The binder covers a surface where aromatic side chains project from two strands and the turn between them, bordered by helices and loops rich in arginine and lysine. This surface belongs to the target, a putative 3-methyladenine DNA glycosylase from Prosthecochloris aestuarii.

Target sequence: MGRVIRDFFTQPTLVVAESLLGKILVHKPRKGFCYKGMIVETEAYLGNGDDACHASRKMTPRNSVMFRNPGTIYVYFTYGAHNLLNIVTEPEGTAGAVLIRAMEPVEGIELMKKNRKTDKVINLMNGPGKLTQAMEISLQQNGSSLHDTTLYLEEGTTIAGSCIETTPRVGISKSTDLLWRKYISDNPYVSKASPLPPTKKKRIVLES

Starting minibinder, 87 residues: MSEAARRALEKREVLERMAQEADQDPPDQEDSPDFRRSQEIMEELVDESPEADRVADAFMAEYLAAAPEDKGEVMRRYIRRMAQFIQ

Predicted starting complex, target first:
Amino acid sequence: MGRVIRDFFTQPTLVVAESLLGKILVHKPRKGFCYKGMIVETEAYLGNGDDACHASRKMTPRNSVMFRNPGTIYVYFTYGAHNLLNIVTEPEGTAGAVLIRAMEPVEGIELMKKNRKTDKVINLMNGPGKLTQAMEISLQQNGSSLHDTTLYLEEGTTIAGSCIETTPRVGISKSTDLLWRKYISDNPYVSKASPLPPTKKKRIVLES
Amino acid sequence: MSEAARRALEKREVLERMAQEADQDPPDQEDSPDFRRSQEIMEELVDESPEADRVADAFMAEYLAAAPEDKGEVMRRYIRRMAQFIQ
């Protein structure tokens, strides 16, 4: 299976987010360790016109990697103390990235079970913090190029457009009407989280 | 109580529950409604307050440098500090 070439990430961010579905993420952090997952869920983030990404339009030390060349690995360490894997997409100097939200485990499953402390394959990588823990992805990979390292993409299965769902993003409070989350229809490895509805969250009906 | 006060109380209660769970392995919390809500709250605070943003940056350095047995206390302190920015 061939590696995904650098020109792939120079496409528009929303095209990359969709086209990553079905591709295989490979991590070989050291001799004797190989992790593979098929990407089943992605989210796009753009610096221009995206209020959920407003901090990335202003470069800070923490987000500076998001402004690098397409294909750069951008690992964001969250408040929840887990790592989120993004791949930079927009031209250098412009913030843009695709977040990998979920994957189907393909290789290294017994190692992933140890990393995640679970025997349930379905729970290994069905969330953005879960998949990075399963595959040993951390800030150590931040700023490296996917093409030049032990963390890279291979071609996988082409996913027909009719099998791709497009919805609002999960876990954001702004630009909730933007349909920038992509996932494979009816795939059990897609994350359990649901996007917030654009306008209806404020009413809570309480009993007693 | 006003709607604004109700929303602020809800946010503080979510963050306090997360602080009480700060010793739990972070990715295992990912599916929790409280965890997802806490992420929304933290993003909002960082967006609205440059000081909250600086606190979040300092937390990352402190957490990564902390010994494993101290990481829960670092996380708990951070969550409670961020809750002070809720309007």

All structures and outcomes here are computed, and nothing has been measured. Each mutant makes replacements in the incumbent, the best binder so far, and is compared with it.

What happens with valine in place of Pro27 and tyrosine in place of Met75?

Prediction: The mutant ranks higher and becomes the incumbent. Val27 keeps proline's contacts with the target's Gly129, Lys130 and Gln133 and also reaches His82. Tyr75 touches target Gly80 but gives up Ala81, while binder Tyr78 leaves target Tyr79. Either replacement could be responsible for the gain.

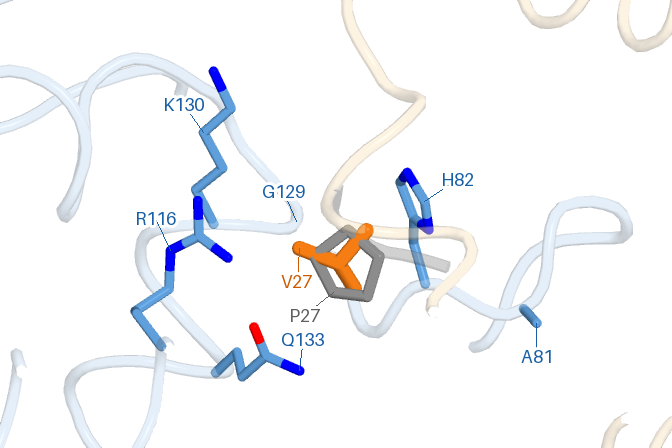
Valine (orange) in place of Pro27 (gray), with target residues in blue, including His82, Lys130 and Gln133. Throughout, dashed lines are the polar contacts of just the one model drawn; the discussion ignores those that don't recur across predictions.

How does isoleucine in place of Arg36 fare?

Prediction: Computed binding goes up, and Ile36 is kept. Arginine only grazes the target's Lys192 and Ala193, and isoleucine lightly brushes Val170, Gly171 and Ala193. With so little contact, the benefit may come from removing a positive charge near a lysine.

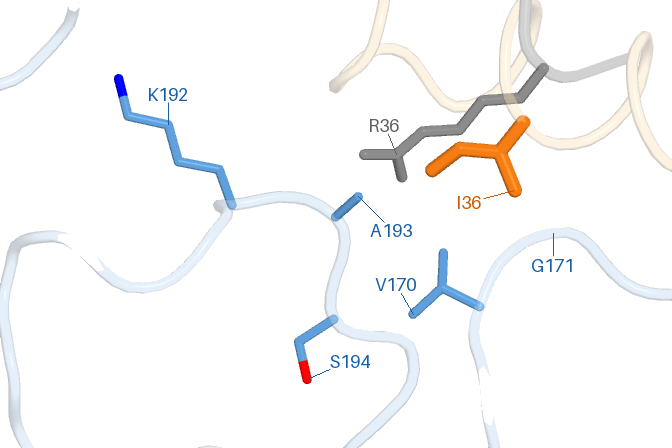
Isoleucine in place of Arg36, near target Val170, Gly171, Lys192 and Ala193.

What about phenylalanine in place of Met42 and tryptophan in place of Asp57?

Prediction: The ranking is about level, so the incumbent stays. Phe42 rests against target Tyr79 as methionine does, and Trp57 trades a salt bridge with target Arg62 for packing against it. Gains and losses may cancel.

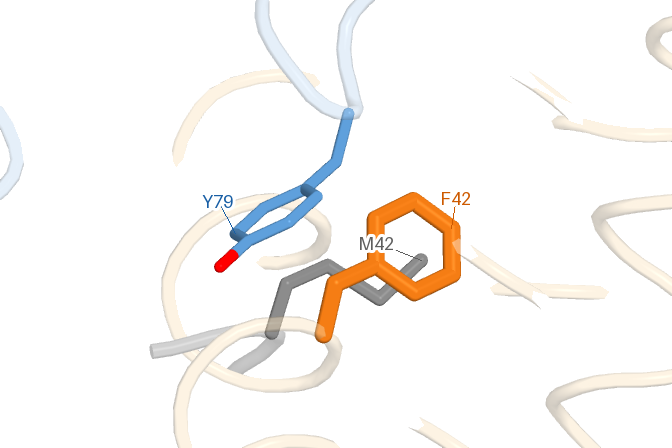
Phenylalanine in place of Met42, beside target Tyr79.

What does glutamine in place of Glu44 do?

Prediction: Computed binding hardly moves, and the replacement is set aside. Glutamine has less contact with target Ser173 than glutamate does, while binder Glu43 gains a hydrogen bond to that serine's backbone. The charge at position 44 seems unimportant.

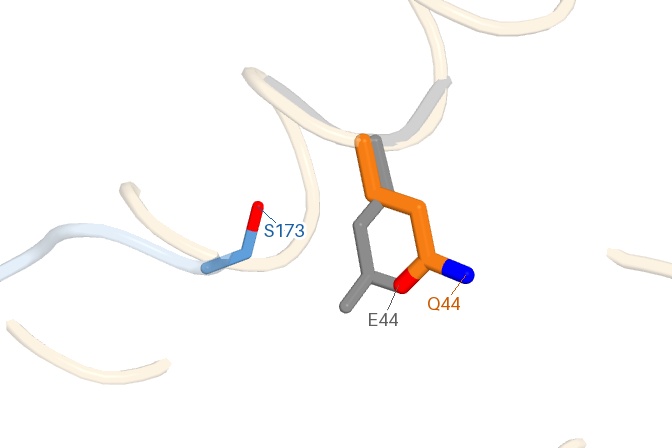
Glutamine in place of Glu44, beside target Ser173.

What follows from alanine in place of Val27, glutamate in place of Asp47 and phenylalanine in place of Ala56?

Prediction: This mutant comes out ahead, and all three replacements carry forward. Where Ala56 meets only the target's Tyr79, Phe56 spans Arg62, Phe77, Thr78 and Tyr79. Glu47 preserves the salt bridges to target Arg57 and Lys174, and Ala27 retains only target Lys130. A ring filling space among aromatic neighbours is the likeliest cause, though this mutant does not isolate it.

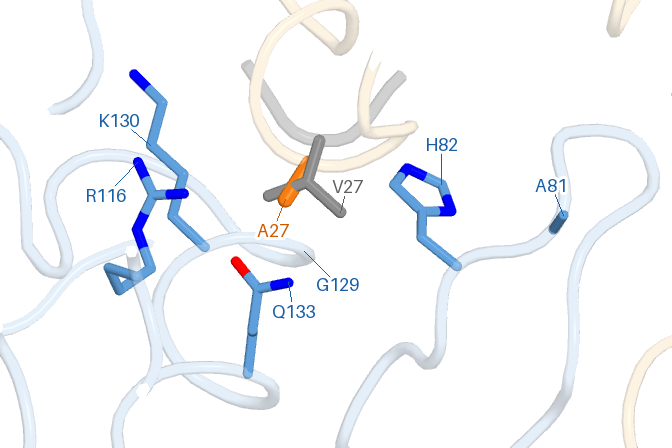
Alanine in place of Val27, near target His82, Gly129, Lys130 and Gln133.

How does lysine in place of Glu43 compare?

Prediction: It ranks about the same and is not kept. Either side chain lies against target Tyr79, presumably through its hydrocarbon stem. Salt bridges from binder Asp31 and Glu47 to target Lys130 and Arg57, respectively, disappear without evident cost.

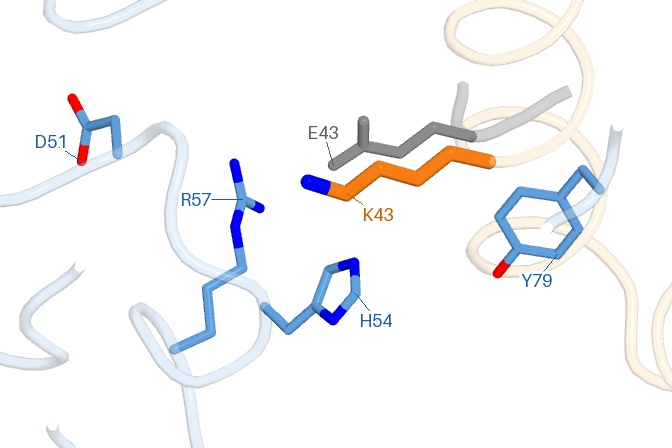
Lysine in place of Glu43, near target His54, Arg57 and Tyr79.

What happens with methionine in place of Gln39 and lysine in place of Met60?

Prediction: Computed binding goes up slightly, making this the incumbent. Gln39 hydrogen-bonds to the backbone of target Tyr79 and Gly80, whereas Met39 nestles against both residues and His82. Lys60 keeps methionine's contact with target Phe77. Nonpolar packing may suit this turn, but the two effects cannot be separated.

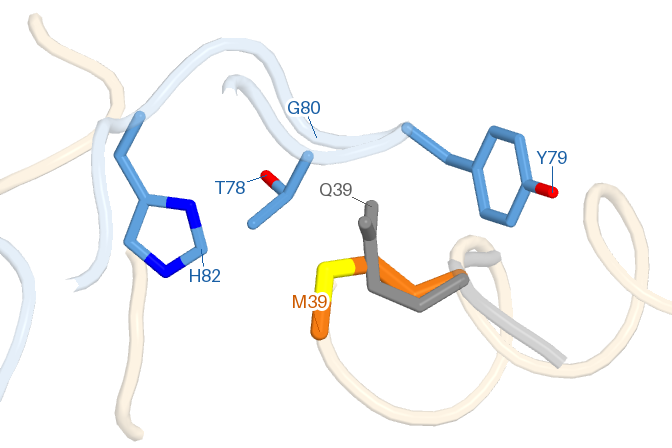
Methionine in place of Gln39, near target Tyr79, Gly80 and His82.

What about tyrosine in place of Asp25, phenylalanine in place of Met39 and tyrosine in place of Glu47?

Prediction: The mutant ranks far lower and is dropped. It cannot be placed reliably on the target, so its contacts are unknown. The replacements remove Asp25's hydrogen bond to target Gln133, Met39's flexible fit and Glu47's salt bridge to target Lys174. Any of these losses, or the added bulk, could be the cause.

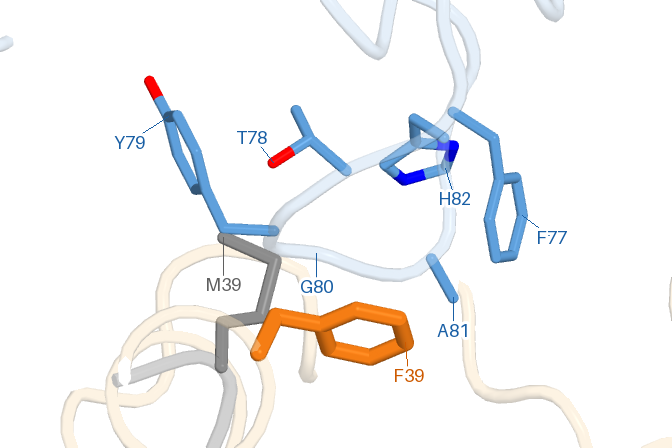
Phenylalanine in place of Met39, with target Tyr79, Gly80 and His82.

What do glutamine in place of Asp25 and aspartate in place of Lys60 do?

Prediction: Computed binding goes down sharply, and the incumbent stands. Again the binder's position is uncertain. Both this mutant and the previous one replace Asp25, which hints that its bond to target Gln133 matters. However, a short, charged aspartate may also cover target Phe77 poorly.

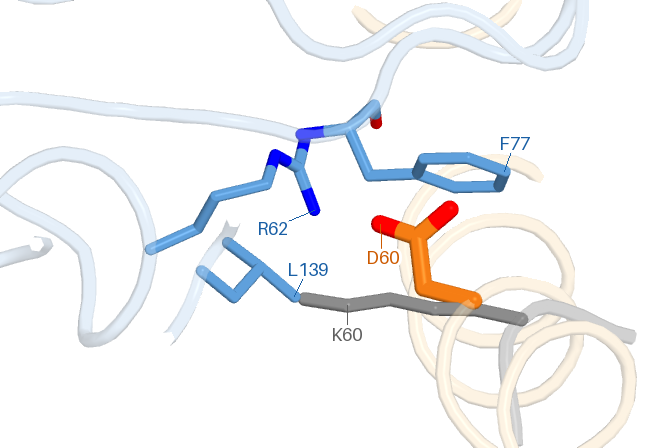
Aspartate in place of Lys60, with target Arg62, Phe77 and Leu139.

How do tyrosine in place of Met39 and glycine in place of Asp53 fare?

Prediction: The pair comes out behind and is discarded. Tyr39 touches the target's Thr78 and Tyr79, leaving Gly80 and His82. Gly53 forfeits the salt bridge to target Arg62, which also loses its bridge to binder Asp57 and its contact with binder Phe56. Releasing this arginine may explain the decline, and glycine can also weaken a helix.

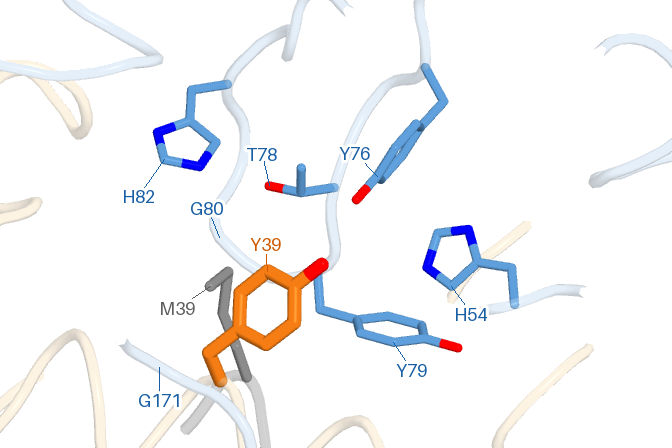
Tyrosine in place of Met39, near target Thr78, Tyr79, Gly80 and His82.

What follows from tyrosine in place of Phe35 and glutamine in place of Glu40?

Prediction: This mutant probably ranks lower, and neither replacement is kept. Tyr35 retains the ring's contacts with target Gly80 and His82 and adds hydrogen bonds to both. Gln40 bonds to the backbone of target Gly171, where glutamate only skims that loop. Meanwhile, binder Met39 loses Gly80 and His82, so the new bonds may not repay the lost packing.

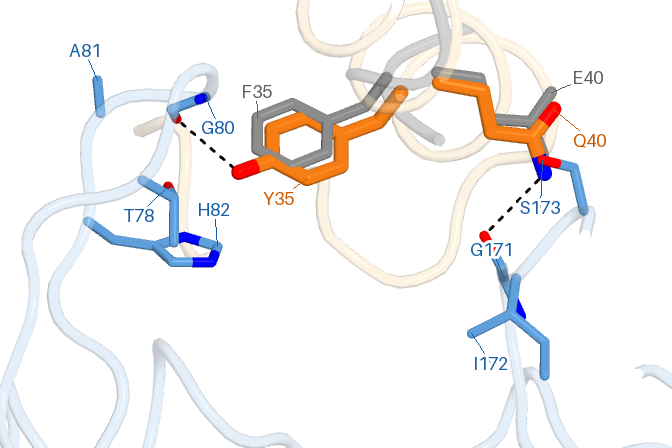
Tyrosine in place of Phe35 and glutamine in place of Glu40, near target Gly80, His82 and Gly171.

What does glutamine in place of Phe56 do?

Prediction: It falls far behind, so Phe56 stays. Glutamine holds on to the target's Tyr79 but loses Arg62, Phe77 and Thr78, and binder Glu43 and Val46 slip off Tyr79. As a lone replacement, it shows that Phe56 matters in the model, probably because a broad nonpolar ring fills this site.

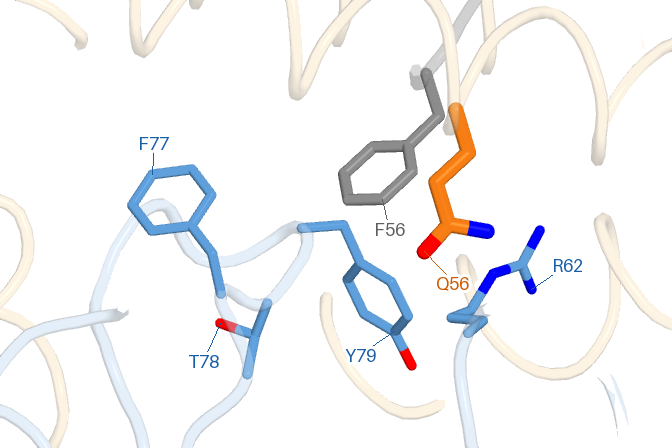
Glutamine in place of Phe56, near target Arg62, Phe77, Thr78 and Tyr79.

What about valine in place of Ala27, valine in place of Lys60 and asparagine in place of Leu64?

Prediction: The result is roughly a tie, leaving the incumbent unchanged. Val27 regains target Gly129 and Gln133, and positions 60 and 64 still touch target Phe77. Possibly offsetting the gain, binder Phe56 loses Phe77 and binder Asp31 loses its salt bridge to target Lys130.

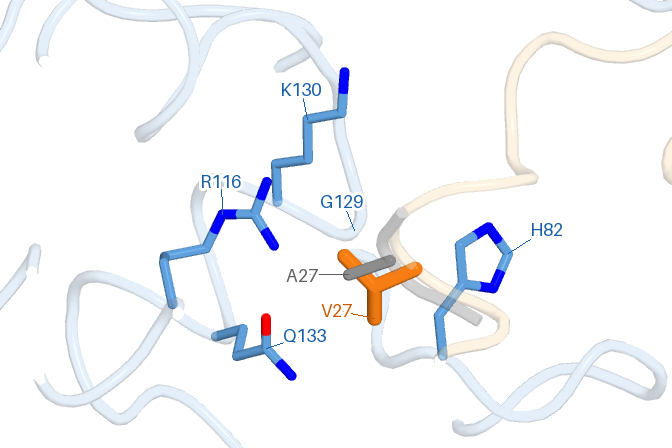
Valine in place of Ala27, near target Gly129, Lys130 and Gln133.

How does arginine in place of Tyr75 compare?

Prediction: It ranks slightly higher and is kept. Tyrosine sits against target Gly80 and Ala81, which arginine scarcely reaches. The contacts do not explain the gain.

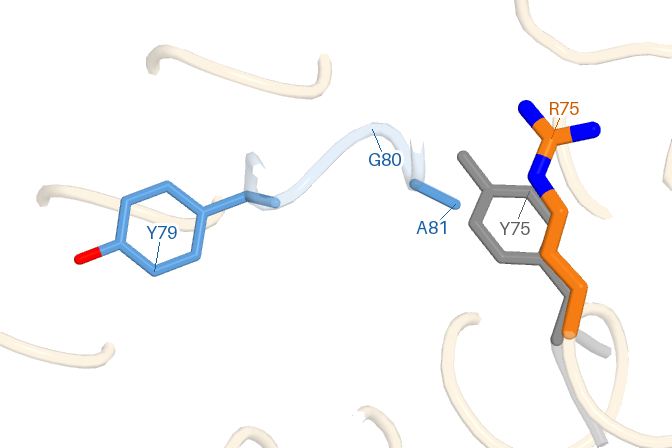
Arginine in place of Tyr75, near target Tyr79, Gly80 and Ala81.

This mutant is the best overall, with a confidently modelled interface, and it comes out far ahead of the start in the prediction. It carries Ala27, Ile36, Met39, Glu47, Phe56, Lys60 and Arg75.

Final sequence: MSEAARRALEKREVLERMAQEADQDPADQEDSPDFIRSMEIMEELVEESPEADRVFDAFKAEYLAAAPEDKGEVRRRYIRRMAQFIQ

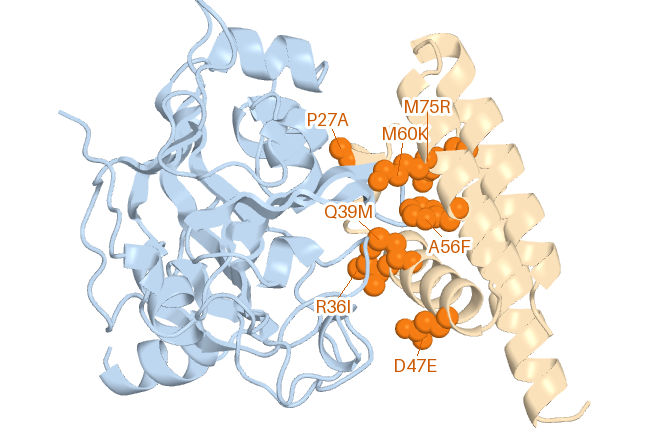
The final complex, with the target pale blue, the binder pale orange and side chains that differ from the start as orange spheres.

The predictions favor a binder that wraps the target from Phe77 to His82 in nonpolar surface. The clearest preference is for phenylalanine at binder position 56. Around it, binder Phe35 and Met39 cover target Gly80 and His82, binder Met42 and Val46 meet Tyr79, and binder Phe59 and Tyr63 meet Phe77. Isoleucine is preferred to arginine at position 36, while positions 27, 43, 44 and 75 accept some variety.

At the rim, the favored designs keep acidic side chains: binder Asp28, Asp31 and Glu47 face target Arg116, Lys130 and Arg57, respectively, binder Asp53 and Asp57 hold Arg62, and binder Asp25 bonds to Gln133. The predictions argue against exchanging the ring at 56 for a polar side chain such as glutamine. Less firmly, since these replacements come in combinations, they discourage removing the acids at 25, 47 or 53, putting a ring at 39 or aspartate at 60, and adding hydrogen bonds at the expense of packing.